Tuning a minibinder against a Pseudomonas HigA antitoxin

The target was a HigA family addiction module antitoxin from Pseudomonas, possibly just one domain of it. The site spanned its N-terminal loop, the helix that follows and a helical stretch near the C-terminus.

Target sequence: MSRIGMRPIHPGEILSEEFLKPLGMTTEALARSLNETEAEIGDVVSQQAGVSAGLAKKLSIQLNTTPEFWLNLQSSFDLRTAQIERG

Starting 91-residue minibinder: MSFLRLLREFIEKFKDENKKLYEAGQKVLKAFEKLEKEKDKISEEDYKIFIKELREFLMEGAESKNKELIDIVQKLVKEIRKELQKLEKKQ

Backbone model:
């Protein structure tokens, strides 16, 4: 239970676990609908890249969220990561 | 200590700080409790309701002005999903 605070959750994990999987949507299908490359979406889902402002806007339209949803997840991840590294 | 008791206590902490988040969390609790009562077979209708309520709770948390609260809600959502997976495996 203390494990809840161990590591920050990357926006890509949220995208995959809370949106794509419950909707039965592949990264390829999402990339196509956003007019993005599968590699770019895949990098976010694999937590190799963050969610940019441009991508947040596209995701918000396609997934019926606000852009702030994705941007806030990203900024929370960045803040928590910096806090853990500072230690 | 039961997961539902811990979750209820965590959600109660939102009541005075973020009423919308508290209300969204209560809906998740009710939806999850219903799934637990369906030990024989979880209905697709109740499962879809739970998924919808969980997503709304996550979105409400992510739009809060408190960055620490955003992190907490994300982690709660992840833990709730883990508990759901345990229920599904019993089916």

Binder helices 3 and 4 faced a surface combining hydrophobic residues (Ile9, Ile14, Phe19, Phe69, Leu73) with polar and charged ones (Glu13, Glu18, Asn72, Arg80). All structures and outcomes here were computed, so every statement about binding is a prediction from a modeled interface, not a measurement. Each trial was compared with the parent sequence, the best design up to that point. Mutations always refer to the binder.

Trial 1 combined L6I, A62M, K67L and R81Y, and the predicted effect was strongly negative. No reliable pose emerged. In the parent, binder Ala62 lay against target Phe69 and Leu73, while binder Arg81 formed a salt bridge with target Glu18. Methionine may have crowded the first spot, and tyrosine lacks the charge for the second, but neither was tested alone.

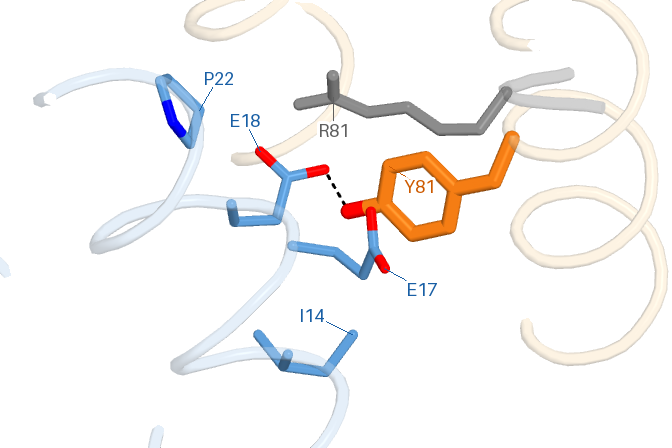
R81Y near target Ile14, Glu17, Glu18 and Pro22, with the old side chain gray, the new one orange and target residues blue. Throughout, dashed lines are the polar contacts of just the one model drawn; the text goes by what most predictions agree on, which may be fewer bonds.

Trial 2, A62G with K75N, was predicted to be beneficial and became the parent sequence. Binder Gly62 gave up alanine's hydrophobic contacts but kept the backbone hydrogen bond to target Asn72. Binder Lys75 had hydrogen-bonded to the backbone of target Ile4 while sitting near the like-charged Arg80; asparagine rested against target Gly5 instead. Relieving that repulsion may have helped, as may a closer approach at glycine.

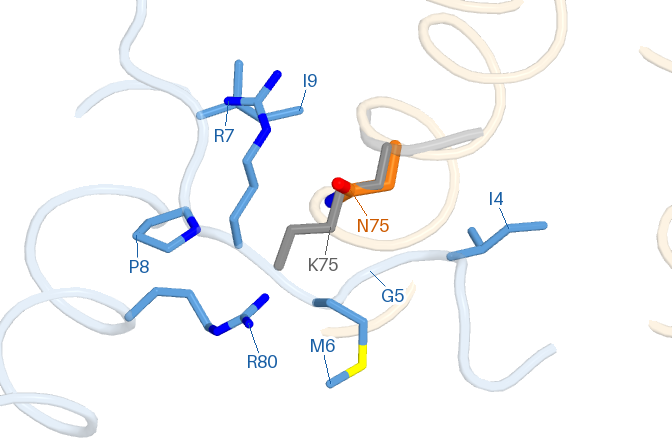
K75N beside target Ile4, Gly5, Ile9 and Arg80.

K67Y and I70Q, in trial 3, were predicted to be severely deleterious, and the model could not place the binder with confidence. On helix 4, Lys67 had only grazed the target, whereas Ile70 leaned on target Asn72. A bulky ring and a polar replacement for isoleucine could each have disturbed that fit.

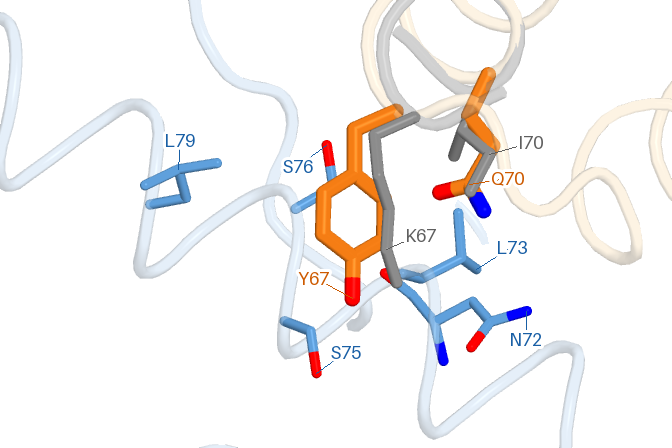
K67Y and I70Q opposite target Asn72, Leu73, Ser75, Ser76 and Leu79.

Trial 4 tested K78V alone, with a positive predicted effect, so it was carried forward. The helix 4 lysine had formed salt bridges with target Glu13 and Glu18. Valine traded them for contact with target Ile9, and binder Phe10 gained contact with target Ile4. Exposed salt bridges often contribute little because water competes for the charges, so a compact hydrophobic contact was plausibly worth more.

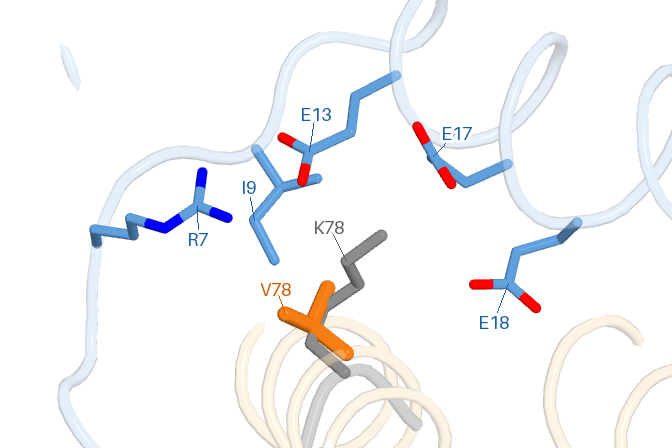
K78V among target Ile9, Glu13 and Glu18.

For trial 5, L54H plus V77K, the predicted effect was sharply negative. There was no dependable pose to inspect. Binder Leu54 had brushed target Glu18, and binder Val77 had rested against it. Lysine might seem a natural partner for glutamate, but position 77 may have been too enclosed for a long, charged side chain.

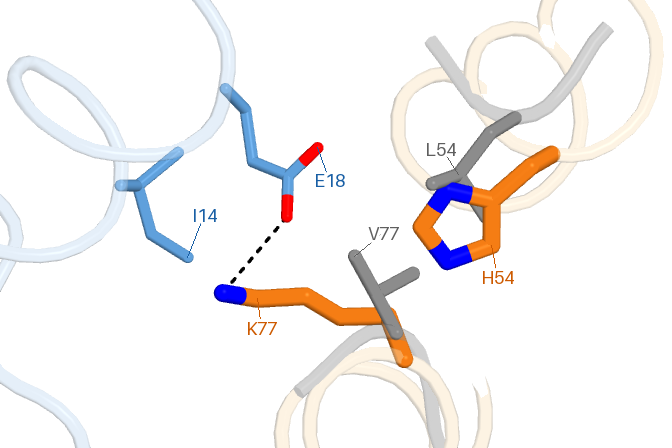
L54H and V77K near target Ile14 and Glu18.

Trial 6 introduced R55V, M59I, K67L and R81M, together predicted to be deleterious. On the binder, Val55 still met target Phe19, Ile59 still met Thr65 and Phe69, and Leu67 swapped a hydrogen bond to Ser75 for contact with Ser76 and Leu79. Met81, however, could not reproduce arginine's salt bridge to target Glu18, a plausible but unisolated cause.

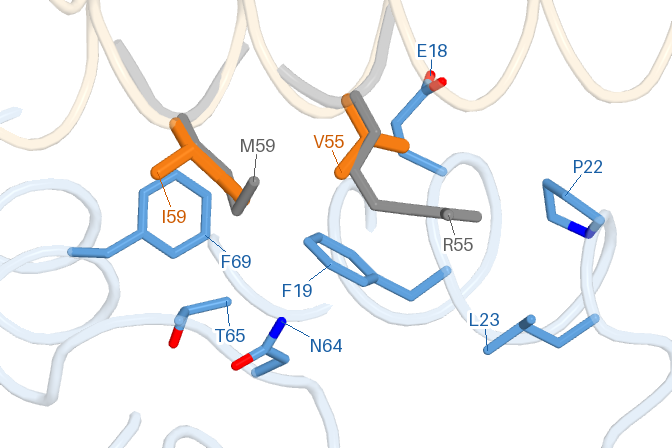
R55V and M59I facing target Phe19, Thr65 and Phe69.

Trial 7 paired M59W with D71H, and the predicted effect was heavily negative. Binder Met59 had nestled against target Thr65 and Phe69, which tryptophan only skimmed, perhaps being too large to settle there. Binder His71 touched target Met6, Arg7 and Arg80 but lost aspartate's salt bridge to Arg80.

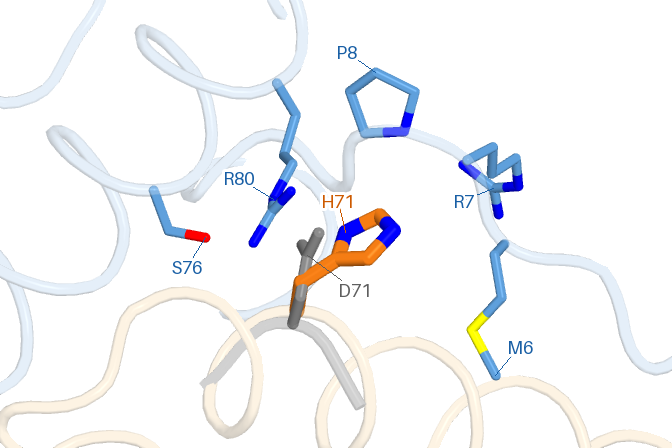
D71H next to target Met6, Arg7 and Arg80.

S2P, L54K, M59I and E63N made up trial 8, which was predicted to be beneficial and supplied the next parent sequence. On helix 3, Lys54 turned a glancing contact with target Glu18 into a salt bridge, Ile59 added contact with Phe19, and Asn63 kept the hydrogen bond to Thr66 while adding one to the Phe69 backbone. Binder Arg81 also gained salt bridges to target Glu13 and Glu17, while Pro2 stayed off the interface. Better charge matching was a reasonable explanation, though the credit belonged to the set.

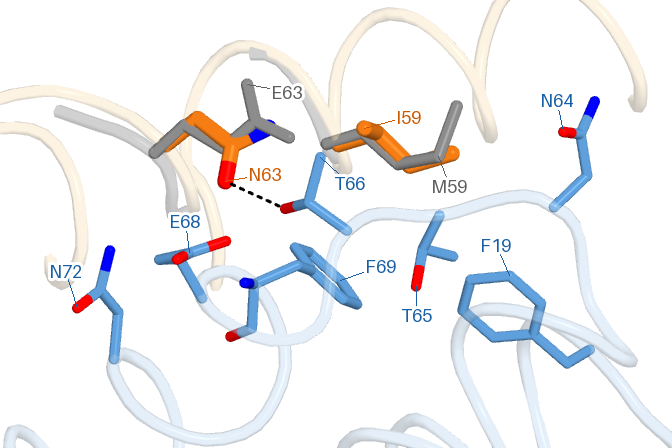
M59I and E63N alongside target Phe19, Thr65, Thr66 and Phe69.

Trial 9, K13R, was predicted to be neutral and was not kept. Neither side chain at this helix 1 position made lasting contact with the target.

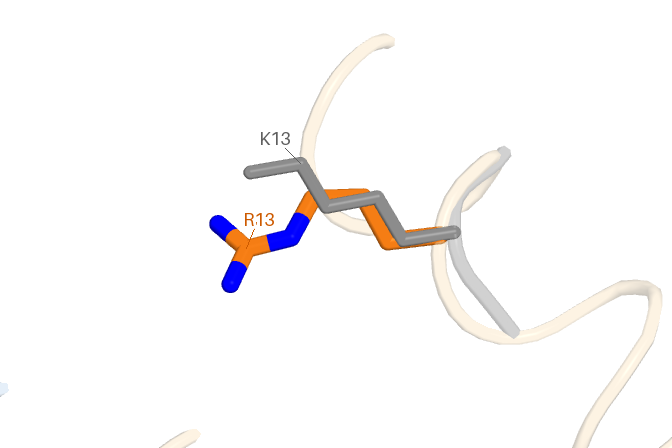
K13R, with no target residue close enough to draw.

In trial 10, M1S and K13R together again had a negligible predicted effect. The binder's N-terminal residue remained clear of the target, and its Arg13 just reached target Met1, apparently too lightly to matter.

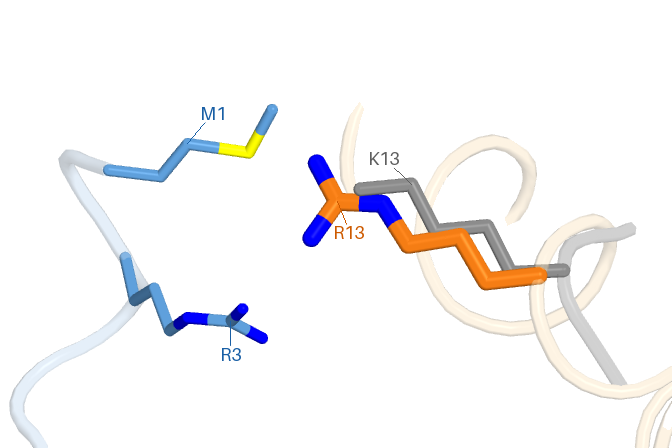
K13R near target Met1 and Arg3.

M1P, in trial 11, was predicted to be neutral, leaving the parent unchanged. Like methionine, proline at the binder's tip found no steady partner on the target.

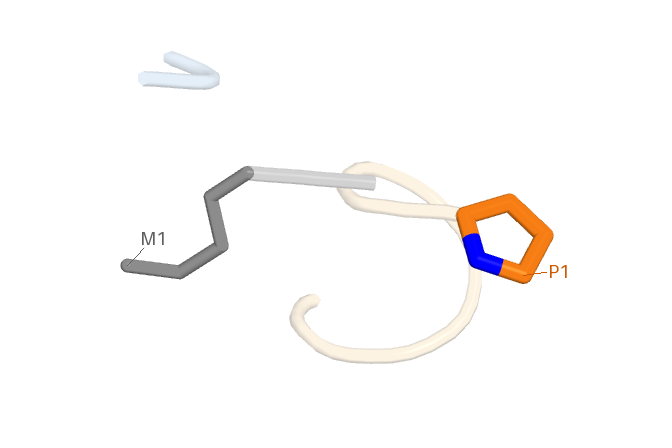
M1P, with the old binder laid onto the new pose and no target residue close enough to draw.

Trial 12 brought K54Q, D71L and V77T, for a negative predicted effect. Binder Gln54 reduced the salt bridge with target Glu18 to a hydrogen bond. Binder Leu71 touched target Met6 and Arg80 without pairing with the latter's charge, and binder Thr77 held only loosely to Glu18. Binder Arg81 also lost its bridges to target Glu13 and Glu17, so weaker electrostatics probably contributed.

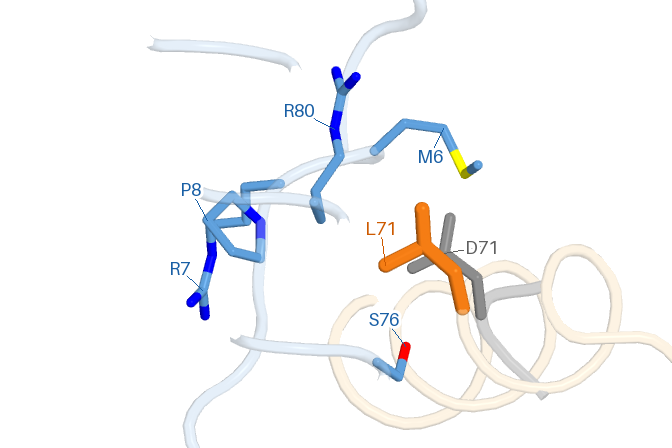
D71L beside target Met6, Arg7 and Arg80.

The single mutation in trial 13, I70N, was predicted to be highly deleterious. Asparagine scarcely reached target Asn72, where isoleucine had sat snugly, and binder Gln74 lost contact with target Ile9. This suggested that position 70 needed a nonpolar side chain even opposite a polar residue, consistent with trial 3.

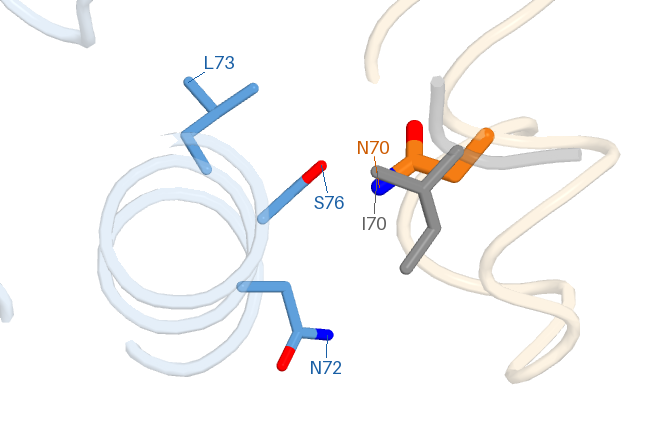
I70N facing target Asn72, Leu73 and Ser76.

With F10H, K54M and V78Q in trial 14, the predicted effect was negative. Binder His10 preserved contact with target Ile4, and binder Gln78 stayed on Ile9 while adding a hydrogen bond to Glu18. But binder Met54 forfeited the Glu18 salt bridge, and binder Arg81 again lost target Glu13 and Glu17. As in trial 12, removing Lys54 coincided with a thinner charge network.

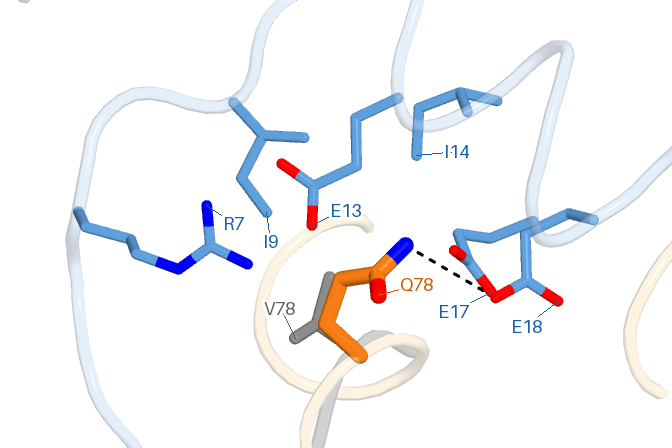
V78Q near target Ile9, Glu13 and Glu18.

Trial 15 combined K67L, I70V and E79M, which were predicted to be beneficial and entered the parent sequence. Binder Lys67 had made no steady contact, whereas leucine lay across target Asn72, Ser75 and Leu79. Binder Val70 kept Asn72 and added Leu73 and Ser76, binder position 79 moved from target Ile4 to Met6, and binder Asp71 gained a salt bridge to target Arg3. Helix 4 seemed to seat more closely. K67L had also appeared in the unfavorable trials 1 and 6, a reminder that a group's outcome need not describe each member.

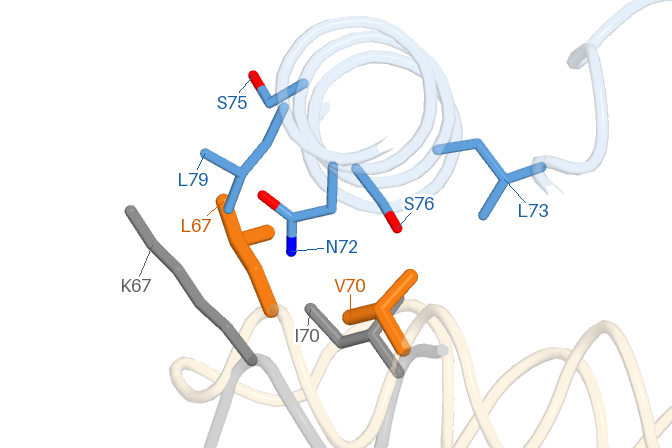
K67L and I70V against target Asn72, Leu73, Ser75, Ser76 and Leu79.

Trial 16 applied S64D, V70G and V78I, and the predicted effect was strongly negative. In the binder's loop, Asp64 lost serine's backbone hydrogen bond to target Asn72. Binder Gly70 shed all of valine's contacts, probably leaving a gap and loosening the helix. Binder Ile78 made firmer contact with target Ile9, but that did not rescue the combination.

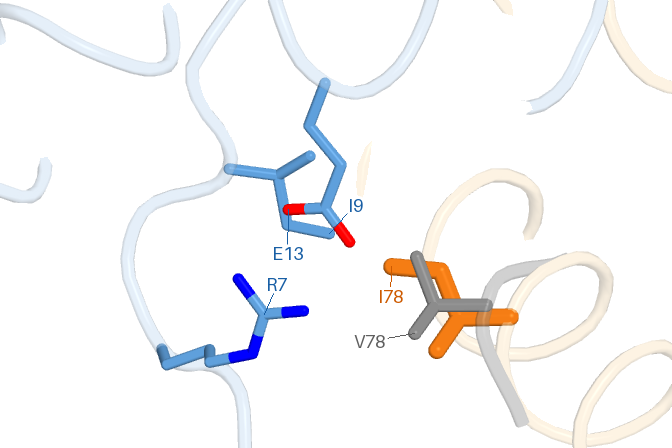
V78I close to target Arg7, Ile9 and Glu13.

The best design overall came from trial 15. It carried S2P, L54K, M59I, A62G, E63N, K67L, I70V, K75N, K78V and E79M, and its confidently modeled interface was predicted to be far better than the starting one.

Final sequence: MPFLRLLREFIEKFKDENKKLYEAGQKVLKAFEKLEKEKDKISEEDYKIFIKEKREFLIEGGNSKNLELVDIVQNLVVMIRKELQKLEKKQ

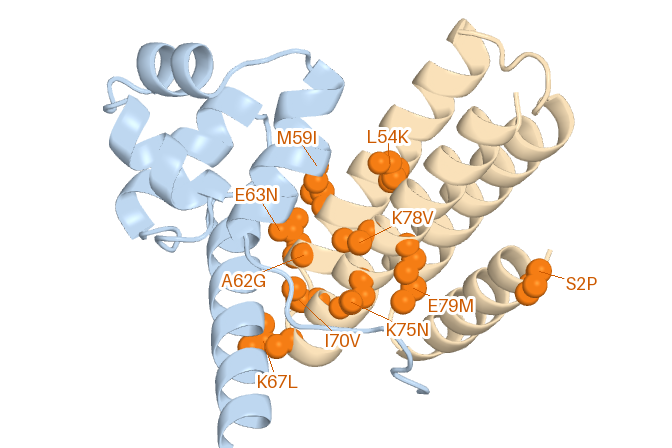
The whole final complex, with the target pale blue, the binder pale orange and side chains that differ from the start as orange spheres.

For this target, the predictions favored a close aliphatic fit bordered by matched charges. Binder Leu58, Ile59, Leu67, Val70 and Val77 supplied that fit, with Gln74 lying against target Ile9, Ile14 and Leu73. Gly62 and Ser64 offered backbone hydrogen bonds to target Asn72, and Asn63 bonded to Thr66. Binder Lys54 and Arg81 served the acidic patch of Glu13, Glu17 and Glu18, while Asp71 paired with target Arg3 and Arg80. Binder Phe10, Ile72, Asn75 and Met79 gathered around target Met6.

The single mutations gave the clearest guidance: valine over lysine at binder position 78, and a nonpolar side chain over asparagine at 70. More tentatively, the grouped mutations argued against bulky aromatics at 59 or 67, a large residue at 62, glycine at 70, lysine at 75 or 77, and removing the charges at 54, 71 or 81. The changes tried at positions 1 and 13 made no appreciable predicted difference.